# A minibinder against a YbaK domain-containing protein

The target is a YbaK/aminoacyl-tRNA synthetase-associated domain-containing protein from Nitrososphaerota.

Target sequence: MPGVDEVRRFIEEHGLDARILEFDEPVKTVEEAARRSGADPSEIVKTMILIADDRPVAAMIQGDKRIDLGKLRRVLEVNYVRLARPSEVLKLLGVGIGAISPLLNSTKRIRCVMDERILRKNTVLAGGGSEKTLILVKPRDLAEILKPEIADISKA

Starting binder sequence: QSPEEDAYTLMLVRFMLQVAKDGSENASVDLTRRERRRALRYMRRNGFSEEDIAAVQRVLARFKALED

Backbone model:
Amino acid sequence: MPGVDEVRRFIEEHGLDARILEFDEPVKTVEEAARRSGADPSEIVKTMILIADDRPVAAMIQGDKRIDLGKLRRVLEVNYVRLARPSEVLKLLGVGIGAISPLLNSTKRIRCVMDERILRKNTVLAGGGSEKTLILVKPRDLAEILKPEIADISKA
Amino acid sequence: QSPEEDAYTLMLVRFMLQVAKDGSENASVDLTRRERRRALRYMRRNGFSEEDIAAVQRVLARFKALED
Repeated sequence: MPGVDEVRRFIEEHGLDARILEFDEPVKTVEEAARRSGADPSEIVKTMILIADDRPVAAMIQGDKRIDLGKLRRVLEVNYVRLARPSEVLKLLGVGIGAISPLLNSTKRIRCVMDERILRKNTVLAGGGSEKTLILVKPRDLAEILKPEIADISKA
Repeated sequence: QSPEEDAYTLMLVRFMLQVAKDGSENASVDLTRRERRRALRYMRRNGFSEEDIAAVQRVLARFKALED
């Protein structure tokens, strides 16, 4: 799978202490990921692609939270923000929404915001570049590599 | 072991137990020999049942072994 191969190369190139979990069935929703991995939804990272004043942004929040577009708009200091359309995600990242990973090359070049609550976790699962793949990684290591803006951008 | 390493190991253990419970014949993670030993040691140290430990051992037997 091209997305998974790209994620694997990224892990290797950066010496990231992460493991790729492969599944028999899709893990494209938080519910599916939690059920099939045995993880709690708060231990799962959703990576969402948004358009902020016509520029793409990647936002990372916990699986048991919702994105707060008002907080995000203020953090980004932009006039408006919306979720990217599926076609826009595919064009930007080369994968569908269910296959987004924070480690895809295109994602790391996009302005990146990580919800501060993620850094309070010792370990998380994030998208692995396919609908059947997750990565197990420490949020601190993820932040060191991605150098995201850290902010409060989520709500219950 | 650090809290982060324990949490990392615990998440691998939960993954493997869920794989065993679901009968997920093709689910996998590639682990080194050291990581495998660490997972089993963690389970024994933290009071997992012998049934759970045996289940994880069966799952591990299906996975590719990586060099340490």

Every structure and outcome here is a computed prediction, and none rests on measurement.

## Helix 1 and the loop that follows it

The first mutant combines Glu4Gln, Ala7Arg and Val29Gln, with the starting binder as the reference. In the binder's helix 1, Glu4 lies against target Asn122 and Lys138 and forms a salt bridge with target Arg140, while Ala7 meets target Asn122 and Thr123. Val29, in the binder's loop, rests on target Leu21. In summary, the prediction is a large setback. No reliable bound position emerges. A lost charge, a crowded site or a lost hydrophobic contact could each be responsible.

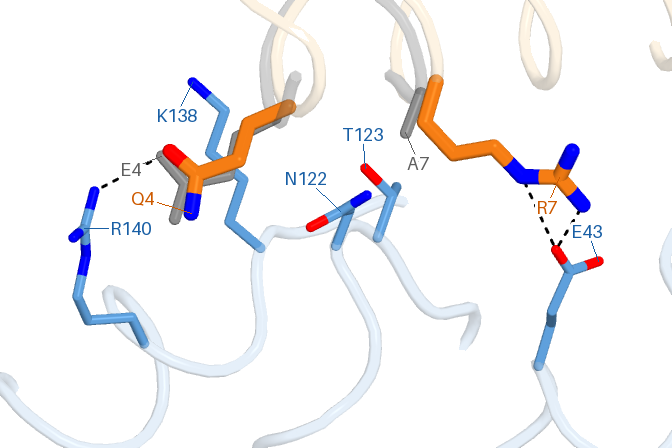
Glu4Gln and Ala7Arg near target Asn122, Thr123, Lys138 and Arg140, with old side chains in gray, new ones in orange and target residues in blue. In every panel, a dashed line is a polar contact in that particular model; the text goes by what most predictions agree on, which may be fewer bonds.

Asn26Gly changes a loop residue whose backbone hydrogen-bonds to target Asp24. This mutant is predicted to bind far less strongly than the reference. It adopts a different pose, with Gly26 forming a backbone hydrogen bond to target Val81. Glycine allows the backbone much more freedom, which may unsettle the loop's original arrangement.

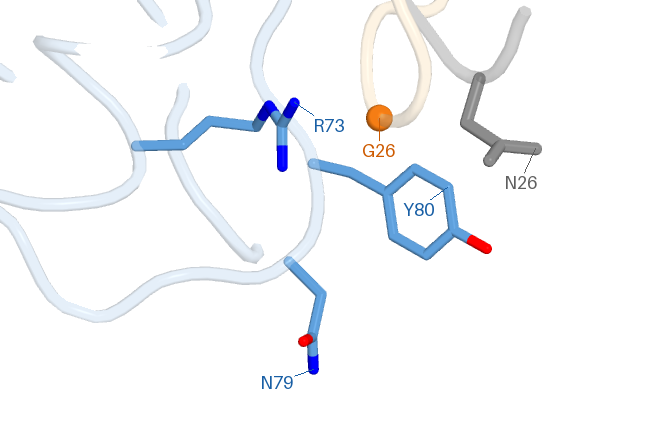
Asn26Gly, with the old binder laid onto the new pose, near target Arg73, Asn79 and Tyr80.

Arg14Tyr replaces the helix 1 residue that forms a salt bridge with target Glu43. Predicted affinity falls steeply, and the binder's placement becomes uncertain. Tyrosine has neither the charge nor the flexibility of arginine, so the likely cause is the loss of a well-placed partner for the target's carboxylate.

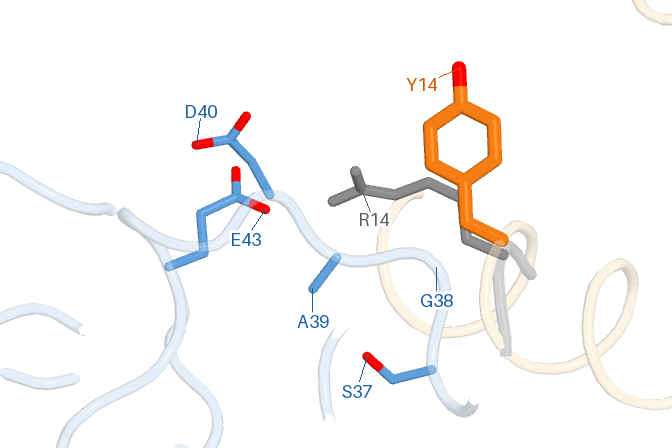
Arg14Tyr beside target Ser37, Gly38, Asp40 and Glu43.

Leu31Asp alters a loop residue that leans against target Arg19. The binder bearing it is expected to hold the target far worse than the reference, and no convincing complex forms in the model. Aspartate might seem a natural partner for arginine, but arginine also has a hydrocarbon stem. Leucine may suit that stem, or help to support the binder's own loop.

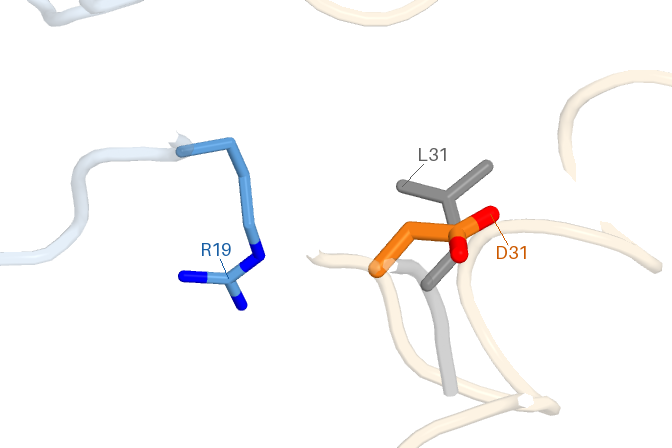
Leu31Asp beside target Arg19.

## The loop beside target Phe23 and Asp24

Ala27Asn lengthens a loop residue that reaches target Asp24 only through a hydrogen bond from its own backbone. The computed result is a large improvement, and this mutant becomes the reference. Asn27 lies against target Phe23, and its side chain hydrogen-bonds to the backbone of target Asp24. Binder residues 25 and 26 lose their backbone bonds to Asp24, although Asn26 still touches it. Elsewhere in the binder, Val29 reaches target Arg19 and Tyr8 gains a hydrogen bond to that residue's backbone. The benefit may therefore come from a resettling of the interface as well as from the new amide.

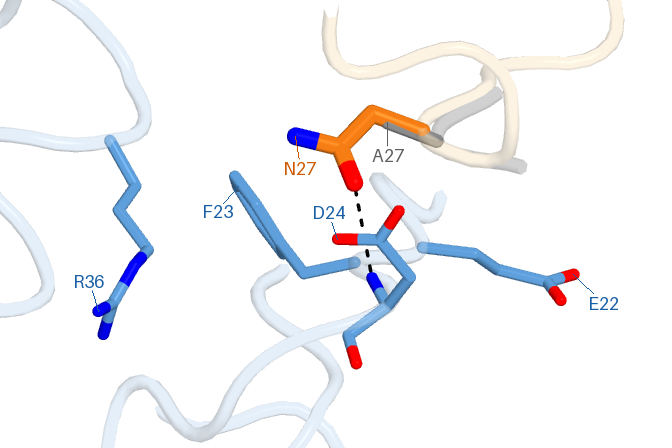
Ala27Asn among target Glu22, Phe23, Asp24 and Arg36.

The next mutant carries Asp22Trp, Asn26Phe and Ser28Trp. Binder Asp22 only grazes target Arg35, Asn26 touches target Asp24, and Ser28 makes a backbone-to-backbone hydrogen bond with target Glu22. Modelled binding is far weaker than for the reference, with no dependable pose. These bulky aromatic groups may be hard to fit where the loop runs close to polar target residues, though none is tested alone.

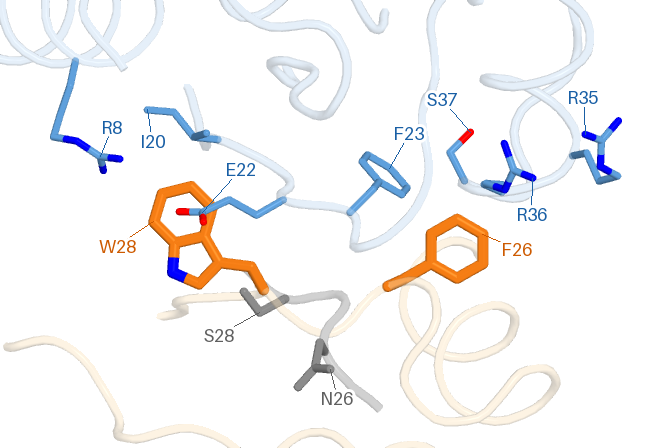
Asn26Phe and Ser28Trp, laid onto the earlier design's pose, near target Glu22, Phe23, Arg35 and Arg36.

## The face of helix 1 and its neighbours

Met11Tyr, Ser28Trp and Leu31Thr come together. Binder Met11 sits among target Glu43, Thr123, Leu125 and Leu136, while Ser28 bonds to the backbone of target Glu22 and Leu31 meets target Arg19. Affinity is predicted to worsen greatly, and the model cannot place the binder with confidence. A rigid ring may not fit the space that methionine fills, but either loop change could also explain the result.

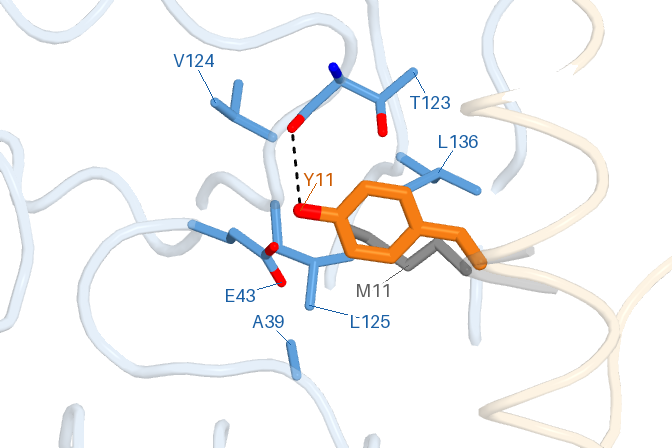
Met11Tyr among target Glu43, Thr123, Leu125 and Leu136.

Another mutant joins Met11Ala, Arg14Val and Leu31Gln. These replace the binder's methionine by target Leu125 and Leu136, its salt bridge to target Glu43, and its leucine on target Arg19. In the prediction, this binder holds on far worse than the reference and finds no settled position. Alanine probably leaves a gap, valine cannot pair with a charge, and glutamine is more polar than leucine. Their separate costs are unknown.

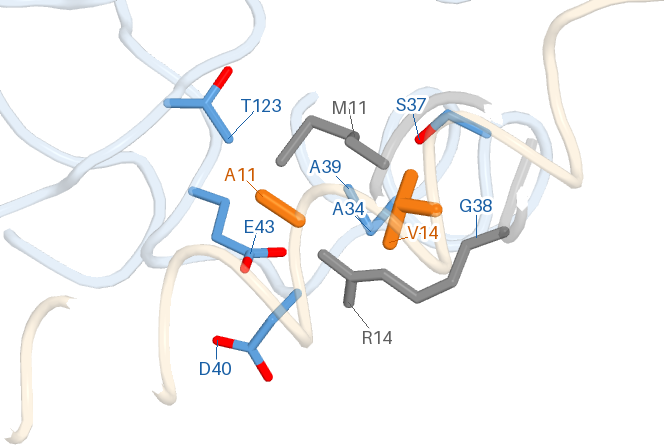
Met11Ala and Arg14Val, laid onto the earlier design's pose, near target Gly38, Ala39, Glu43 and Thr123.

Glu4Asp, Ala7Asp and Phe15Met all fall in helix 1. Binder Glu4 contacts target Asn122, Lys138 and Arg140, and Ala7 touches target Thr123. Phe15 lies against target Leu21 and Phe23, with a backbone hydrogen bond to target Ser37. The predicted outcome is a large setback, leaving the bound arrangement unresolved. Aspartate is a poor helix former and would bring a charge into close quarters at position 7, while methionine lacks phenylalanine's flat ring. Any of these differences could matter.

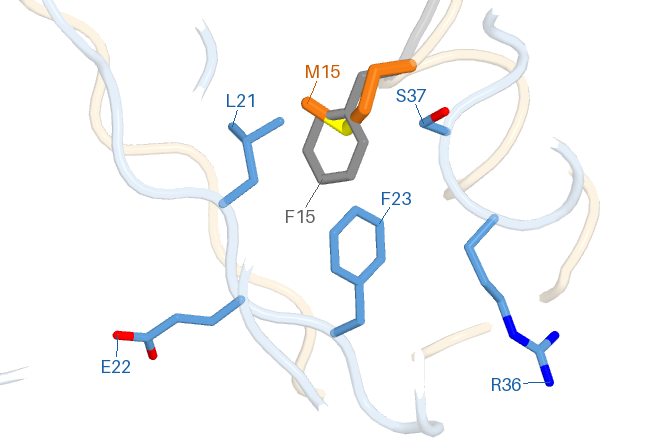
Phe15Met beside target Leu21, Phe23, Arg36 and Ser37.

Arg14Gln and Gln18Ile are combined with Glu35Met in helix 2. Binder Arg14 pairs with target Glu43, Gln18 lies along target Arg36, Ser37 and Gly38, and Glu35 pairs with target Arg19. The mutant is computed to bind much more weakly than the reference, and yields no trustworthy complex. Removing the charged partners of both Glu43 and Arg19 is a plausible cause, although the branched isoleucine may contribute.

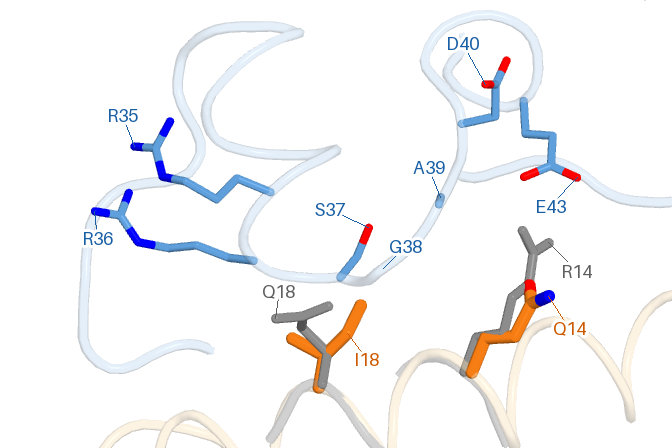
Gln18Ile and Arg14Gln, laid onto the earlier design's pose, near target Arg36, Ser37, Gly38 and Glu43.

Phe15Arg, Asp22Glu and Glu25Pro change the binder's ring on target Leu21 and Phe23, along with residues that merely brush target Arg35 and Asp24, respectively. Expected affinity drops sharply, with no clear docking position. Arginine would bring a charge to a hydrophobic patch, and proline could redirect the loop. This mutant cannot separate those effects.

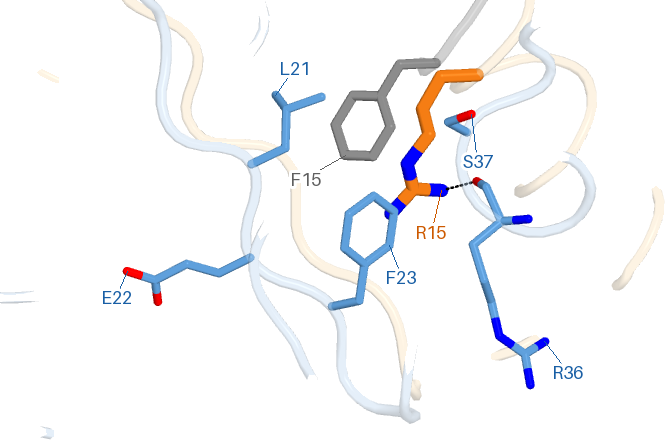
Phe15Arg beside target Leu21, Phe23, Arg36 and Ser37.

## Around the target strand bearing Arg19 and Leu21

Val29Ala trims a loop residue that rests on target Arg19 and Leu21. The binder bearing it is predicted to stick worse than the reference. Ala29 makes only glancing contact with target Ile20 and Leu21, which suggests that valine's branched hydrocarbon usefully covers this strand.

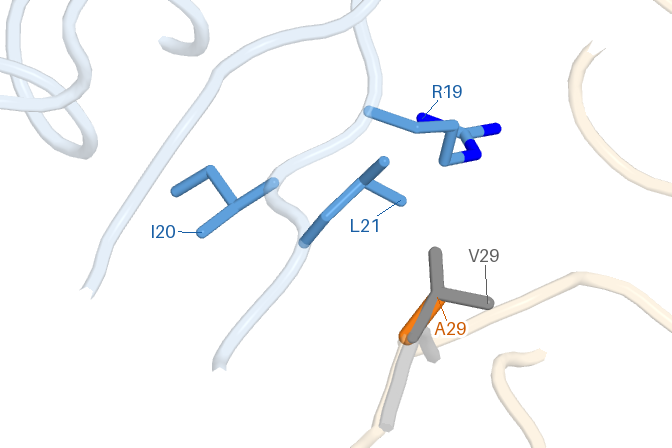
Val29Ala beside target Arg19, Ile20 and Leu21.

Glu5Arg reverses a charge in helix 1. Binder Glu5 forms a salt bridge with target Lys138 but also sits near the like charge of target Asp17. In summary, the change is predicted to be about neutral, and it is not kept. Arg5 pairs with Asp17 instead. Binder Glu4 and Tyr8 gain contacts with target Thr123, while Ala7, Tyr8 and Met11 each give up a target contact. With both charges available on the target, the gains and losses appear to cancel.

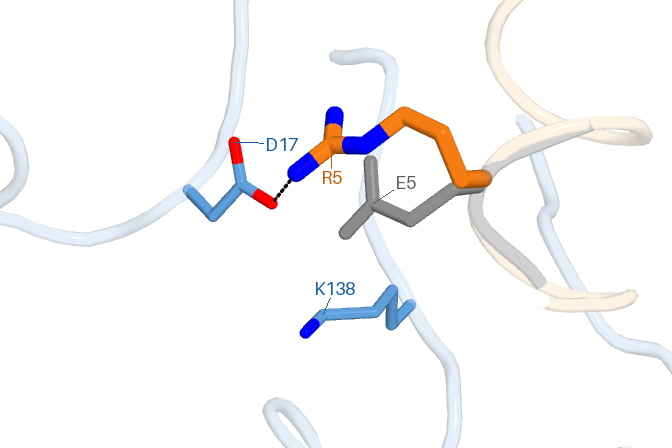
Glu5Arg near target Asp17 and Lys138.

The next mutant carries Ala7Ser, Tyr8Trp and Ser28Thr. Binder Ala7 touches target Thr123. Tyr8 lies against target Leu136 and Lys138 and hydrogen-bonds to the backbone of target Arg19, while Ser28 bonds to the backbone of target Glu22. This mutant is predicted to bind more strongly and becomes the reference, retaining Asn27.

Ser7 now hydrogen-bonds to target Thr123 and touches target Asn122. Trp8 gives up tyrosine's hydrogen bond but spreads across target Asp17, Ala18, Arg19, Thr123, Leu136, Val137 and Lys138. Thr28 preserves the backbone bond. Elsewhere, binder Arg14 reaches target Gly38, Gln18 leaves target Ser37, and Glu5 moves away from both its charged neighbours. The broader ring and the new hydroxyl are plausible sources of the gain, but no change is isolated.

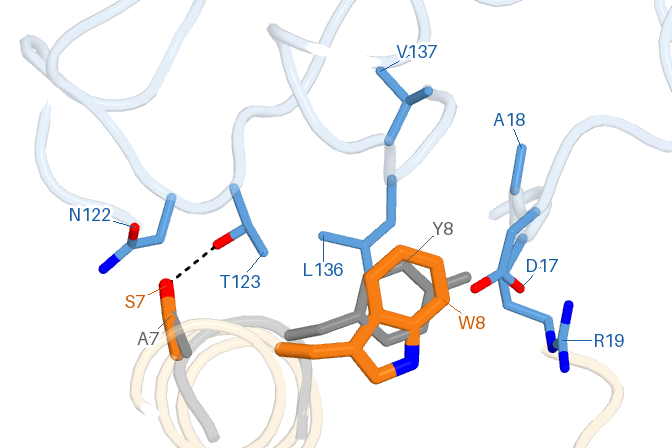
Tyr8Trp and Ala7Ser among target Asp17, Ala18, Arg19, Asn122, Thr123, Leu136 and Val137.

Leu66Ile alters a residue near the binder's C-terminus that only skims target Arg19. Predicted affinity is roughly maintained, and the reference stays as it is. Ile66 makes no consistent contact with the target, so this position probably contributes little to the interface.

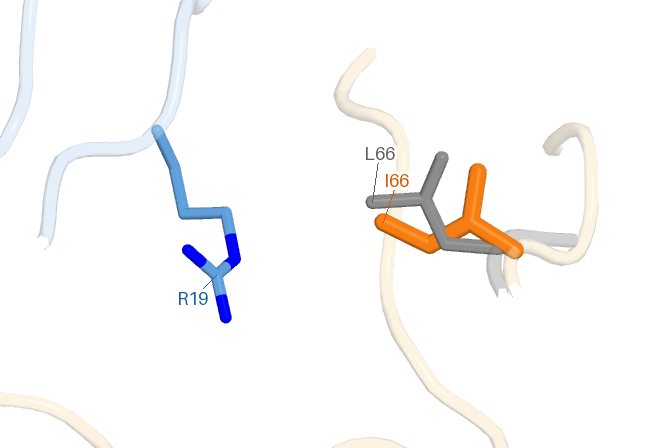
Leu66Ile near target Arg19.

## Binder position 11 and the loop

Met11Ile, Asn27Ala and Asp30Ser are made together. Binder Met11 now sits among target Glu43, Thr123, Val124 and Leu136. Asn27 touches target Phe23 and bonds to the backbone of target Asp24, while Asp30 lightly contacts target Arg19 and Ile20. This binder is expected to stick about as well as the reference, and the changes are not carried forward.

Ile11 occupies much the same site, meeting target Leu125 in place of Val124, and Ser30 remains peripheral. Ala27 loses the Phe23 contact, but the backbones of binder residues 25 to 27 again bond to target Asp24. Despite its earlier benefit, Asn27 is thus dispensable in this combination. The other changes may compensate, or the changes at positions 7, 8 and 28 may have reduced the need for it.

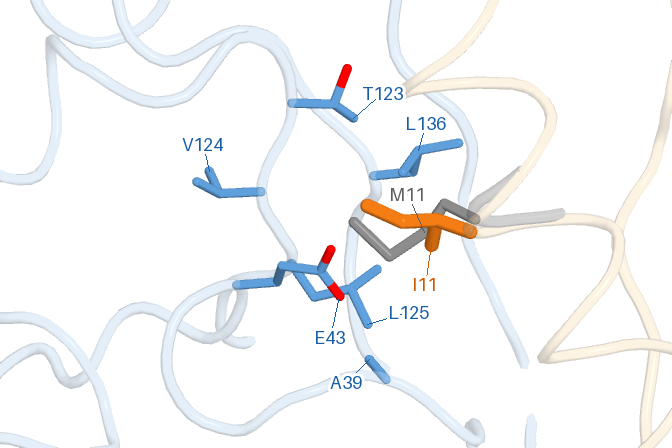
Met11Ile among target Glu43, Thr123, Val124, Leu125 and Leu136.

## What the target favors

The best design carries Ala7Ser, Tyr8Trp, Ala27Asn and Ser28Thr. It has a confidently modelled interface and is predicted to bind far better than the starting binder.

Final binder sequence: QSPEEDSWTLMLVRFMLQVAKDGSENNTVDLTRRERRRALRYMRRNGFSEEDIAAVQRVLARFKALED

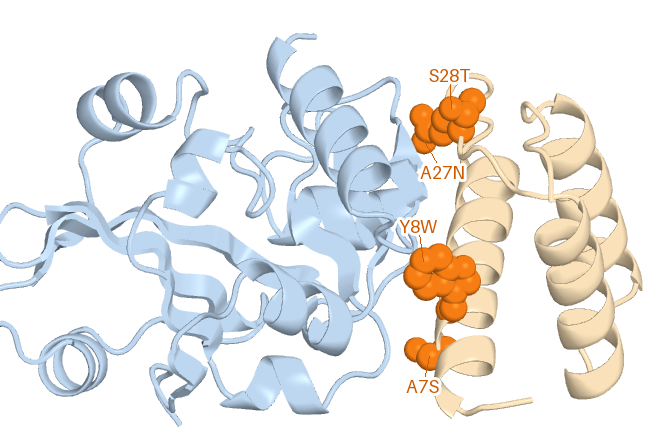
The whole final complex, with the target in pale blue, the binder in pale orange and side chains that differ from the start as orange spheres.

The predictions favor a hydrophobic face on the binder's helix 1. It has a broad aromatic at position 8, methionine or perhaps isoleucine at 11, and Leu12, all meeting target Leu136. Phe15 covers target Leu21 and Phe23, and a small residue such as serine fits position 7 beside target Thr123. Much of this evidence comes from combined changes, and Leu12 is never varied.

Around that face, the models favor binder Arg14 opposite target Glu43. Binder Glu35 pairs with target Arg19, and Glu4 and Gln18 add contacts, though none of these three is tested alone. In the loop, the preference is for asparagine at 26 and, depending on context, at 27, with serine or threonine at 28 bonding to the backbone of target Glu22. Hydrophobic Val29 and Leu31 are also favored, although Leu31 is not among the final model's target contacts.

The single changes predicted to weaken binding are tyrosine at 14, glycine at 26, alanine at 29 and aspartate at 31. Combinations that put a charge at 7 or 15, tyrosine or alanine at 11, or bulky aromatics in the loop also fare poorly in the models. Binder positions 5 and 66, and perhaps 30, appear more forgiving.